The difficulty with this site is that it asks for two kinds of chemistry at once. Greasy and aromatic side chains lie close to charged ones of both signs, so a binder must cover the first without stranding or repelling the second. The target is a pentapeptide repeat-containing protein from Nocardia abscessus, and the binder is a 75-residue minibinder that meets it with two helices. Every structure here, and every gain, loss or tie, was computed; nothing was measured.

Target sequence: DVMLSHADFTRANLTTVNLTRAFIPHANLTDADLTGANLTETYLGAANLTGAKLIGADLTGADLRAANLTRTDLTRITYDLTTQWPDGFTPP
Starting binder sequence: SRERRIRIAAGALARFARRLGEAEERFQDLKRELETGEGGDPEETLEKAEITHAYIRELKDRIRRLKQLLRRLIQ

Folding the sequences together gives this model.
Amino acid sequence: DVMLSHADFTRANLTTVNLTRAFIPHANLTDADLTGANLTETYLGAANLTGAKLIGADLTGADLRAANLTRTDLTRITYDLTTQWPDGFTPP
Amino acid sequence: SRERRIRIAAGALARFARRLGEAEERFQDLKRELETGEGGDPEETLEKAEITHAYIRELKDRIRRLKQLLRRLIQ
């Protein structure tokens, strides 16, 4: 399991990456490509996902509280009632 | 359905509870390494212990939230 605080993934190609159960608080994922990523039960608290592509990602059980989802592409994501969203965010 | 939502929340609670137990065990192992001086670089071991402790805190918060969700679903 991955555990990294304040990781810098700016513009990274993380397509189809398996980050299941990762603990990556405060990660910088600005403009990263997470298309098809497995983010099940991943902790992304306070991460910056501005402009990131999460097309088709699996966010079941993920924790995105305090994350910045500005202009994040959430097309065709998977999530459920256990997925945690930032305050005031309306999930697709 | 309400029943399906209960099963999903209870399943998540069980999984996060197991992860908490594993993380607590890992934290105790890291603590022992620091106390005995065994293991690799002690600065690296301390860093691992610190992030493991932060992870434990977040798992406990998540478990608390899942328990609250279950209480609401069961009424």

In the starting model, the binder's helix 1 set Arg5 and Ile8 against the target's Leu81, while Arg15 and Arg19 formed salt bridges with the target's Glu41. On helix 2, Ile51, Ala54, Tyr55 and Glu58 gathered around the target's Phe23. Further along, the binder's Asp61 paired with the target's Arg65, and Leu69 met Leu81. Replacements were tried on the working design, which changed only when a variant was predicted to be better.

### Trial 1: positions 12, 19 and 58

Binding affinity following alanine 12 to tyrosine, arginine 19 to glutamine and glutamate 58 to arginine was predicted to be far lower, so the working design stayed as it was. Ala12 had only grazed the target's Thr82. Arg19 lay on the target's Arg21 and bridged to Glu41, while Glu58 touched Phe23 and hydrogen-bonded to Tyr43. The model found no dependable pose for the variant. One likely cost was the charge lost at position 19, since neutral glutamine cannot form a salt bridge with Glu41, but the three effects cannot be separated.

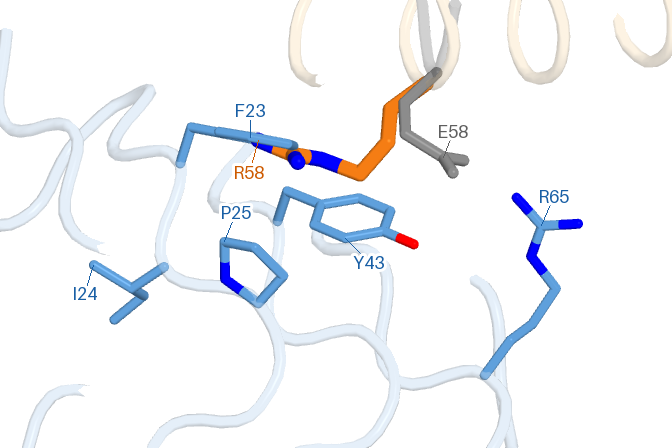
Glutamate 58 to arginine, with the old side chain in gray, the new one in orange and the target's Phe23, Ile24, Pro25, Tyr43 and Arg65 in blue. The close-ups each come from a single predicted structure, whose polar contacts are dashed; the text follows the consensus of the predictions, so the two can differ.

### Trial 2: position 54

For the binder carrying alanine 54 to serine, the association with the target was predicted to be strongly disfavored relative to the working design, which was kept. Ala54, on helix 2, rested against the target's Phe23. With serine there, no reliable pose emerged. Serine is only slightly larger but polar, which may suit an aromatic neighbor less well; that seems a small cause for so large a predicted loss.

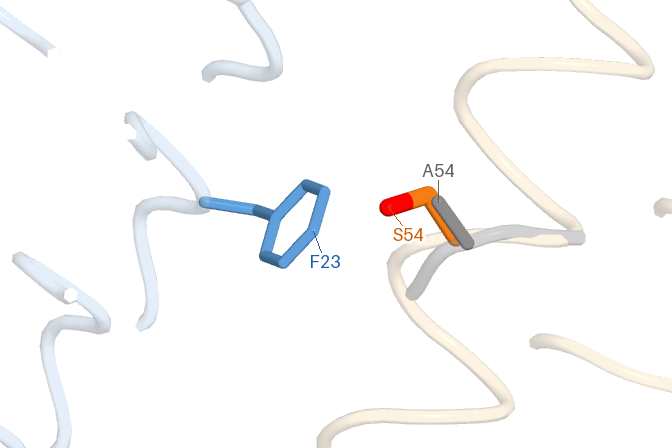
Alanine 54 to serine, beside the target's Phe23.

### Trial 3: positions 12, 15 and 65

The predicted verdict on alanine 12 to serine, arginine 15 to methionine and arginine 65 to phenylalanine was much reduced binding, and the working design did not change. Arg15 had bridged to the target's Glu41. The binder's Arg65 lay against the target's own Arg65, a pairing of like charges. The variant had no trustworthy pose. Losing the positive charge opposite Glu41 probably hurt, though the trial does not isolate it.

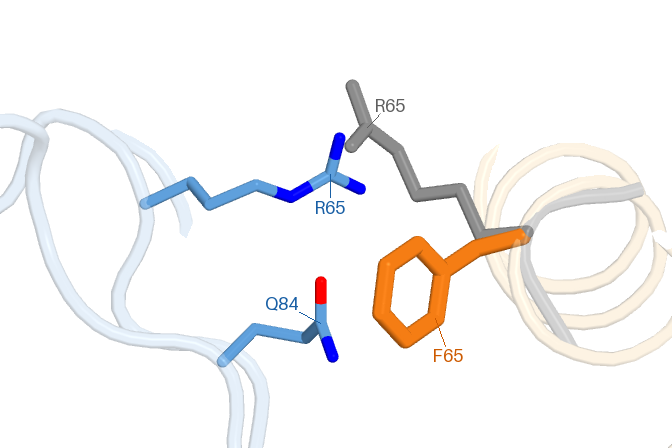
Arginine 65 to phenylalanine, near the target's Arg65 and Gln84.

### Trial 4: positions 26, 51 and 66

Probably, arginine 26 to tyrosine, isoleucine 51 to leucine and leucine 66 to tyrosine left the binder holding the target far less tightly, by prediction, and the working design stood. Ile51 was the best connected of the three, touching the target's Met3, Leu4, Ser5 and Phe23. Arg26 and Leu66 made only faint contact, with Met3 and Thr82 respectively. The pose could not be settled, so the contacts do not show which replacement was responsible.

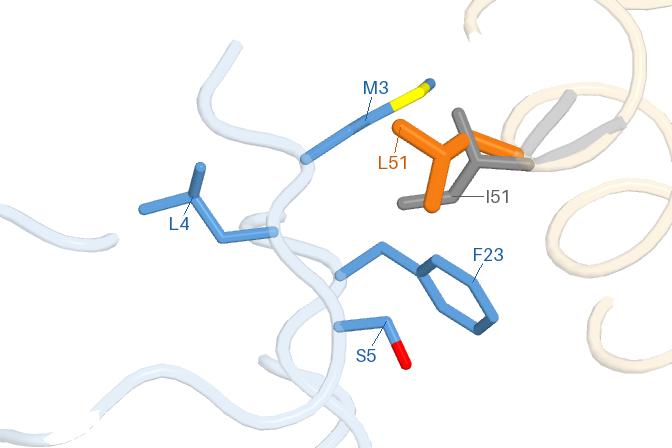
Isoleucine 51 to leucine, among the target's Met3, Leu4, Ser5 and Phe23.

### Trial 5: position 51

With isoleucine 51 to leucine in place as the only change, the binder plausibly bound the target better, according to the model, and Leu51 was carried forward. Leu51 kept its contacts with the target's Met3 and Phe23 but gave up those with Leu4 and Ser5. The gain therefore did not come from touching more residues. Leucine is as greasy as isoleucine but branches differently, and that shape may suit Met3 and Phe23 better.

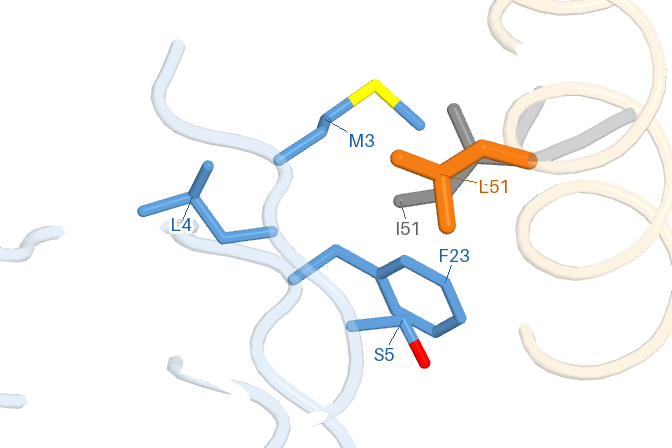
Isoleucine 51 to leucine as a single replacement, with the target's Met3, Leu4, Ser5 and Phe23.

### Trial 6: position 16

With phenylalanine 16 to tryptophan, the binder was predicted to bind the target much less readily, and the working design was retained. Phe16, on helix 1, lay against the target's Glu41, and Trp16 did the same. The listed contacts do not explain the drop. Tryptophan's greater bulk may have been hard to accommodate.

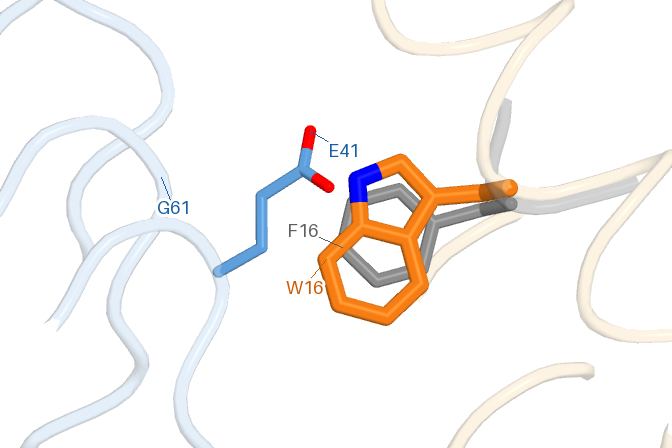
Phenylalanine 16 to tryptophan, near the target's Glu41 and Gly61.

### Trial 7: position 53

Binding affinity following histidine 53 to arginine was predicted to be about unchanged, and the working design was kept. This helix 2 residue had no steady contact with the target before or after. A side chain that does not reach the target has little direct way to alter binding, even when it gains charge.

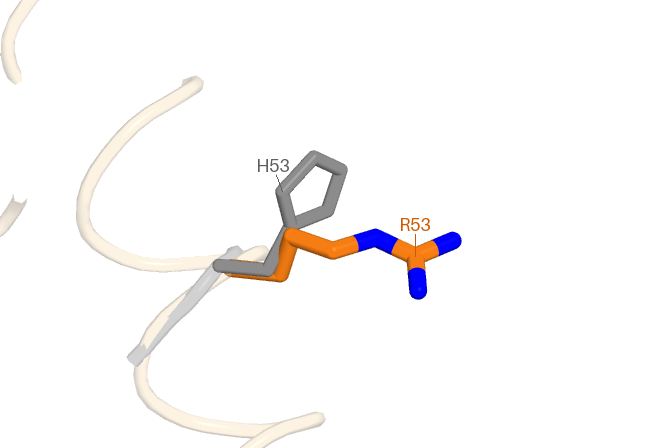
Histidine 53 to arginine, with no target residue close enough to draw.

### Trial 8: positions 35, 57 and 73

For the binder carrying glutamate 35 to isoleucine, arginine 57 to phenylalanine and leucine 73 to isoleucine, the association was predicted to be strongly disfavored relative to the working design, which remained in place. The binder shifted on the target. Ile35 brushed the target's Thr10, Arg11 and Ala12, Phe57 touched nothing steadily, and Ile73 lost the slight contact Leu73 had made with Leu81. The new greasy side chains appear to have found too little to cover to repay the shift.

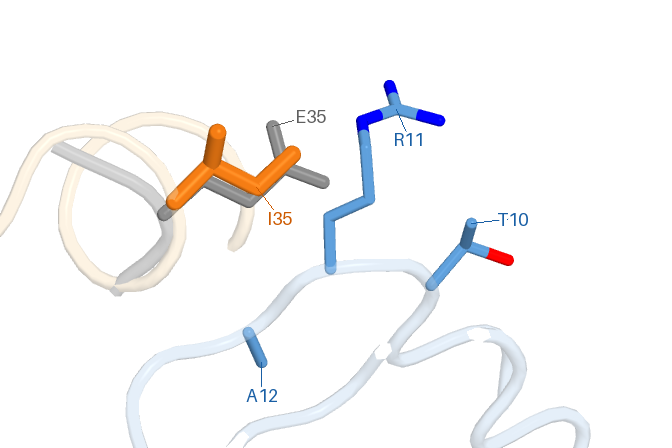
Glutamate 35 to isoleucine, near the target's Thr10, Arg11 and Ala12.

### Trial 9: positions 15, 26 and 54

The predicted verdict on arginine 15 to isoleucine, arginine 26 to lysine and alanine 54 to arginine was greatly reduced binding, so nothing was carried forward. Arg15 had bridged to the target's Glu41 and Ala54 had rested on Phe23, while Arg26 had no steady contact. The resulting pose was not dependable. Isoleucine cannot replace the charge opposite Glu41, a plausible part of the loss, although a bulky arginine arrived at position 54 in the same variant.

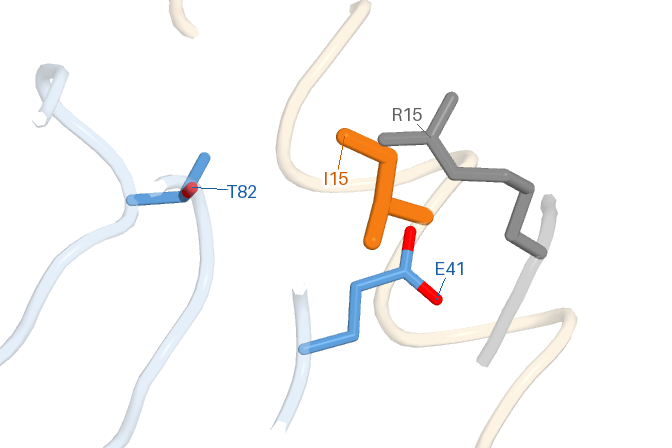
Arginine 15 to isoleucine, near the target's Glu41 and Thr82.

### Trial 10: positions 8, 51 and 65

Probably, isoleucine 8 to leucine, leucine 51 to alanine and arginine 65 to glutamine left the binder gripping the target far less tightly, again by prediction, and Leu51 stayed in the working design. Ile8 had met the target's Leu81, Leu51 had met Met3 and Phe23, and the binder's Arg65 had faced the target's Arg65. No firm pose came out. Alanine is too short to fill leucine's space, which may have cost contact with Met3 and Phe23, but the other two changes could also have contributed.

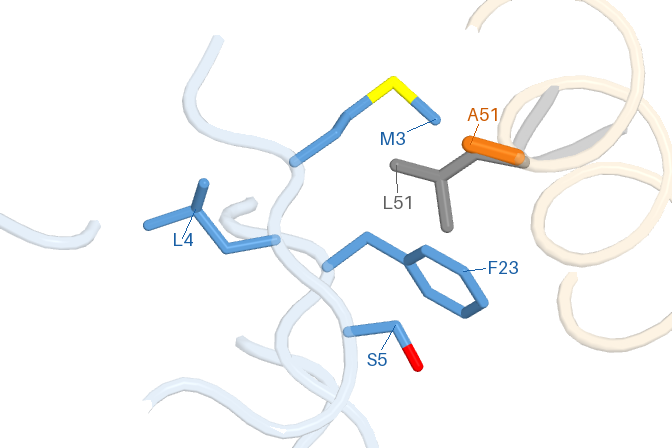
Leucine 51 to alanine, among the target's Met3, Leu4, Ser5 and Phe23.

### Trial 11: positions 15, 62 and 65

With arginine 15 to lysine, arginine 62 to histidine and arginine 65 to lysine in place, the binder plausibly bound the target much worse, in the model's estimate, and the working design held. Arg15 had bridged to the target's Glu41, and the side chain of Arg62 had hydrogen-bonded to the backbone of Gly61 and Thr82. The variant gave no credible pose. Because lysine keeps the positive charge at 15 and 65, charge alone does not account for the result; the shorter histidine may have lost Arg62's reach.

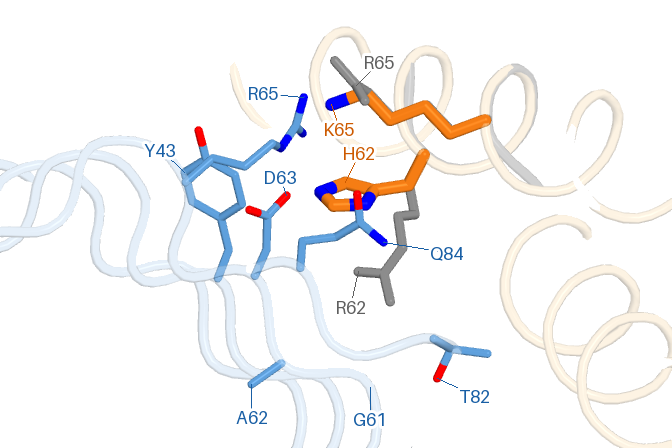
Arginine 62 to histidine and arginine 65 to lysine, near the target's Tyr43, Gly61, Ala62, Asp63, Arg65, Thr82 and Gln84.

### Trial 12: positions 8, 55 and 65

Carrying isoleucine 8 to valine, tyrosine 55 to glutamate and arginine 65 to glutamate, the binder was predicted to bind the target far less readily, and the working design was unchanged. Tyr55 had covered the target's Met3 and Phe23, and Ile8 had covered Leu81. No pose could be trusted. Putting a charged glutamate where an aromatic ring had faced greasy residues was a likely cost, though not one this trio can isolate.

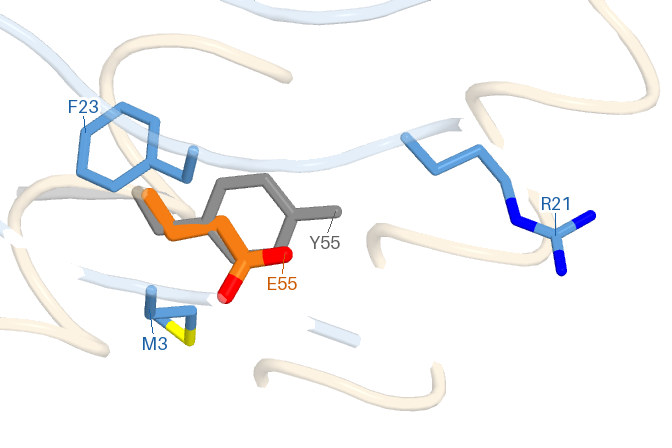
Tyrosine 55 to glutamate, near the target's Met3, Arg21 and Phe23.

### Trial 13: position 15

Binding affinity following arginine 15 to methionine was predicted to be far lower, and arginine was kept. This time the replacement stood alone. Arg15 had formed a salt bridge with the target's Glu41; uncharged methionine cannot, and the model found no reliable pose. The lost charge pairing is the natural explanation.

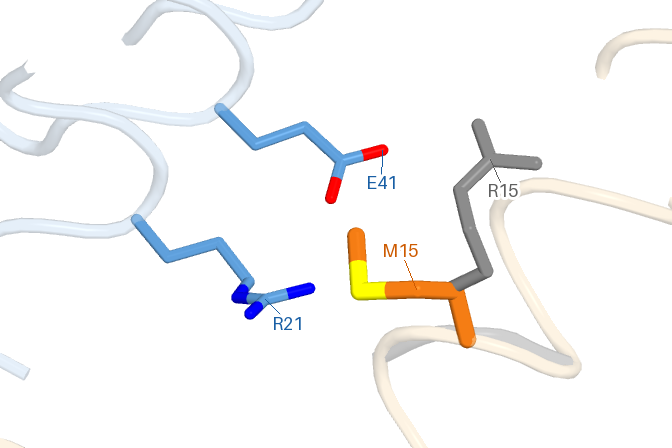
Arginine 15 to methionine, near the target's Arg21 and Glu41.

### Trial 14: positions 32, 54 and 58

For the binder carrying arginine 32 to aspartate, alanine 54 to serine and glutamate 58 to tyrosine, the association was predicted to be favored over the working design, and all three were carried forward. Position 32 had no steady contact either way, and Ser54 kept Ala54's contact with the target's Phe23. Glu58 had touched Phe23 and Tyr43, with a hydrogen bond to the latter; Tyr58 lay against both and also against Asp63. An aromatic ring probably suits these aromatic neighbors, but the gain belongs to the trio. One blemish appeared, as the binder's Arg62 now sat close to the target's like-charged Arg65.

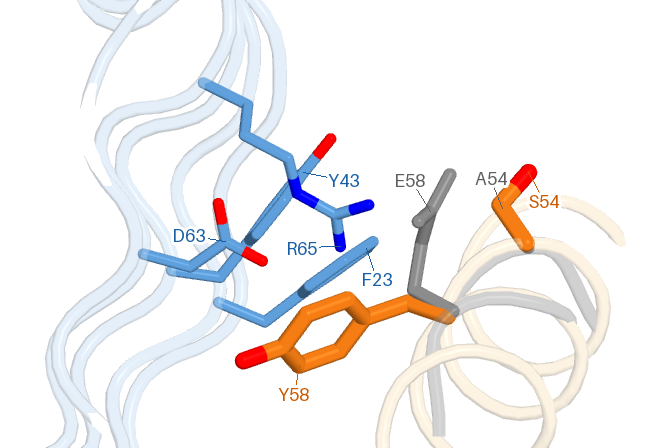
Glutamate 58 to tyrosine and alanine 54 to serine, near the target's Phe23, Tyr43, Asp63 and Arg65.

### Trial 15: position 9

The predicted verdict on alanine 9 to asparagine was much reduced binding, and the working design was retained. Ala9 had only skimmed the target's Thr82; Asn9 skimmed Leu81 as well. Leu51 gained contact with Leu4, but Leu66 lost Thr82 and Leu69 lost Leu81. The larger, polar side chain may have disturbed the greasy contacts around it.

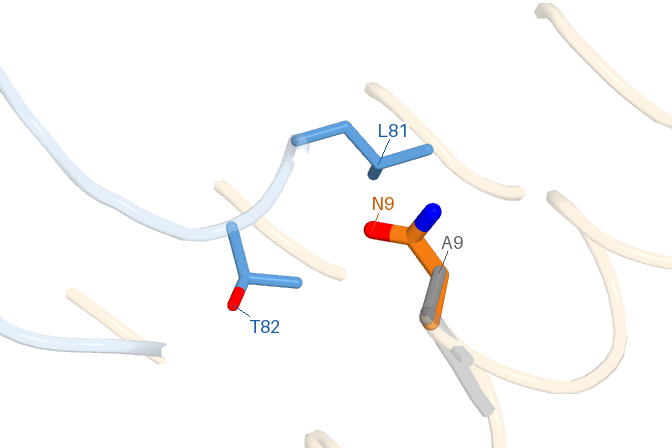
Alanine 9 to asparagine, near the target's Leu81 and Thr82.

### Trial 16: positions 19, 48 and 51

Probably, arginine 19 to histidine, lysine 48 to arginine and leucine 51 to methionine left the binder holding the target about as tightly, by prediction, so the working design was kept. His19 still lay on the target's Arg21 but exchanged the salt bridge with Glu41 for a hydrogen bond. Met51 touched Met3, Ser5 and Phe23, and position 48 made no steady contact. Elsewhere, the binder's Glu22 and Arg26 gained salt bridges with Arg21 and Asp1, while Arg62 lost one with Asp63. These gains and losses may have roughly cancelled.

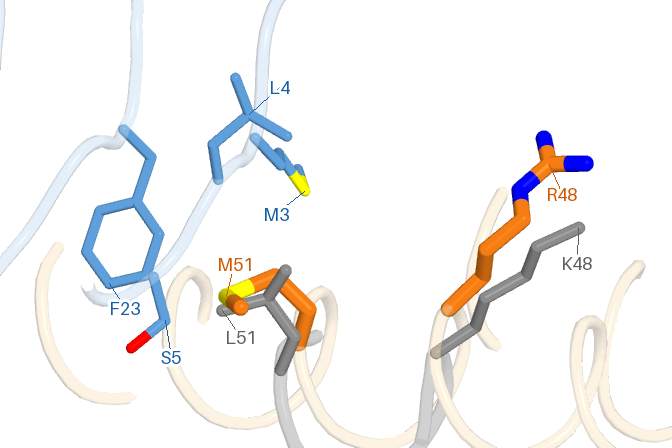
Leucine 51 to methionine and lysine 48 to arginine, near the target's Met3, Leu4, Ser5 and Phe23.

### Trial 17: position 16

With phenylalanine 16 to leucine in place, the binder plausibly bound the target worse, the model estimated, and phenylalanine was kept. Leu16 no longer made steady contact with the target's Glu41, and Leu66 lost its contact with Thr82. Leucine is smaller than phenylalanine and has no ring, so it probably covered less of the surface.

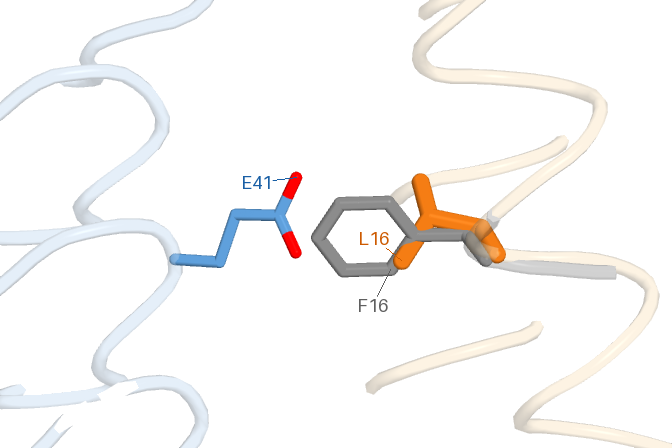
Phenylalanine 16 to leucine, near the target's Glu41.

### Trial 18: position 19

Carrying arginine 19 to histidine alone, the binder was predicted to bind the target about as before, and arginine was kept. His19 hydrogen-bonded to the target's Arg21 and Glu41 and still lay against Arg21. Glu22 again gained a salt bridge with Arg21, and Arg62 again lost its own with Asp63. Histidine's polar ring seems able to stand in for arginine here.

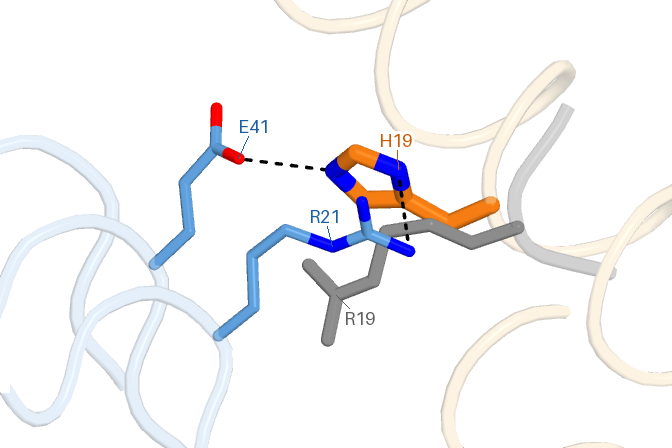
Arginine 19 to histidine, near the target's Arg21 and Glu41.

### The final design

The best design overall was the one formed in trial 14, carrying Leu51, Asp32, Ser54 and Tyr58. It was predicted to bind far better than the starting binder, with a confidently modelled interface.

Final binder sequence: SRERRIRIAAGALARFARRLGEAEERFQDLKDELETGEGGDPEETLEKAELTHSYIRYLKDRIRRLKQLLRRLIQ

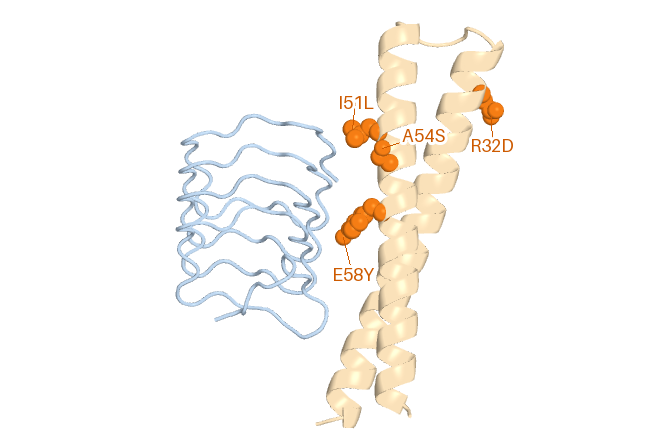
The whole final complex, with the target in pale blue, the binder in pale orange and the side chains that differ from the start as orange spheres.

### What this target wants from a binder

The predictions favor a greasy and aromatic center on helix 2, facing the target's Met3 and Phe23. Position 51 wants a medium-sized greasy side chain: leucine beat isoleucine on its own, methionine held level in a trio, and alanine appeared only in a failing one. Tyr55 looks worth keeping, and tyrosine at 58 looks promising, though neither was tested alone. Serine at 54 depends on context, since it failed alone in the starting design but was part of the later successful trio.

On helix 1, the predictions favor arginine at 15, opposite the target's Glu41. Methionine failed there alone, and isoleucine and lysine failed in company. Position 19 is more forgiving, accepting arginine or histidine. Position 16 favors phenylalanine over both tryptophan and leucine, and position 9 favors small alanine over asparagine.

The binder's Arg65 is the open question. Its closeness to the target's Arg65 looks unfavorable, yet all four variants that replaced it fared far worse, always with other changes alongside. It deserves a test by itself. Until then, the predictions favor leaving it alone, keeping the charge opposite Glu41, and avoiding polar or undersized side chains where the binder covers greasy surface.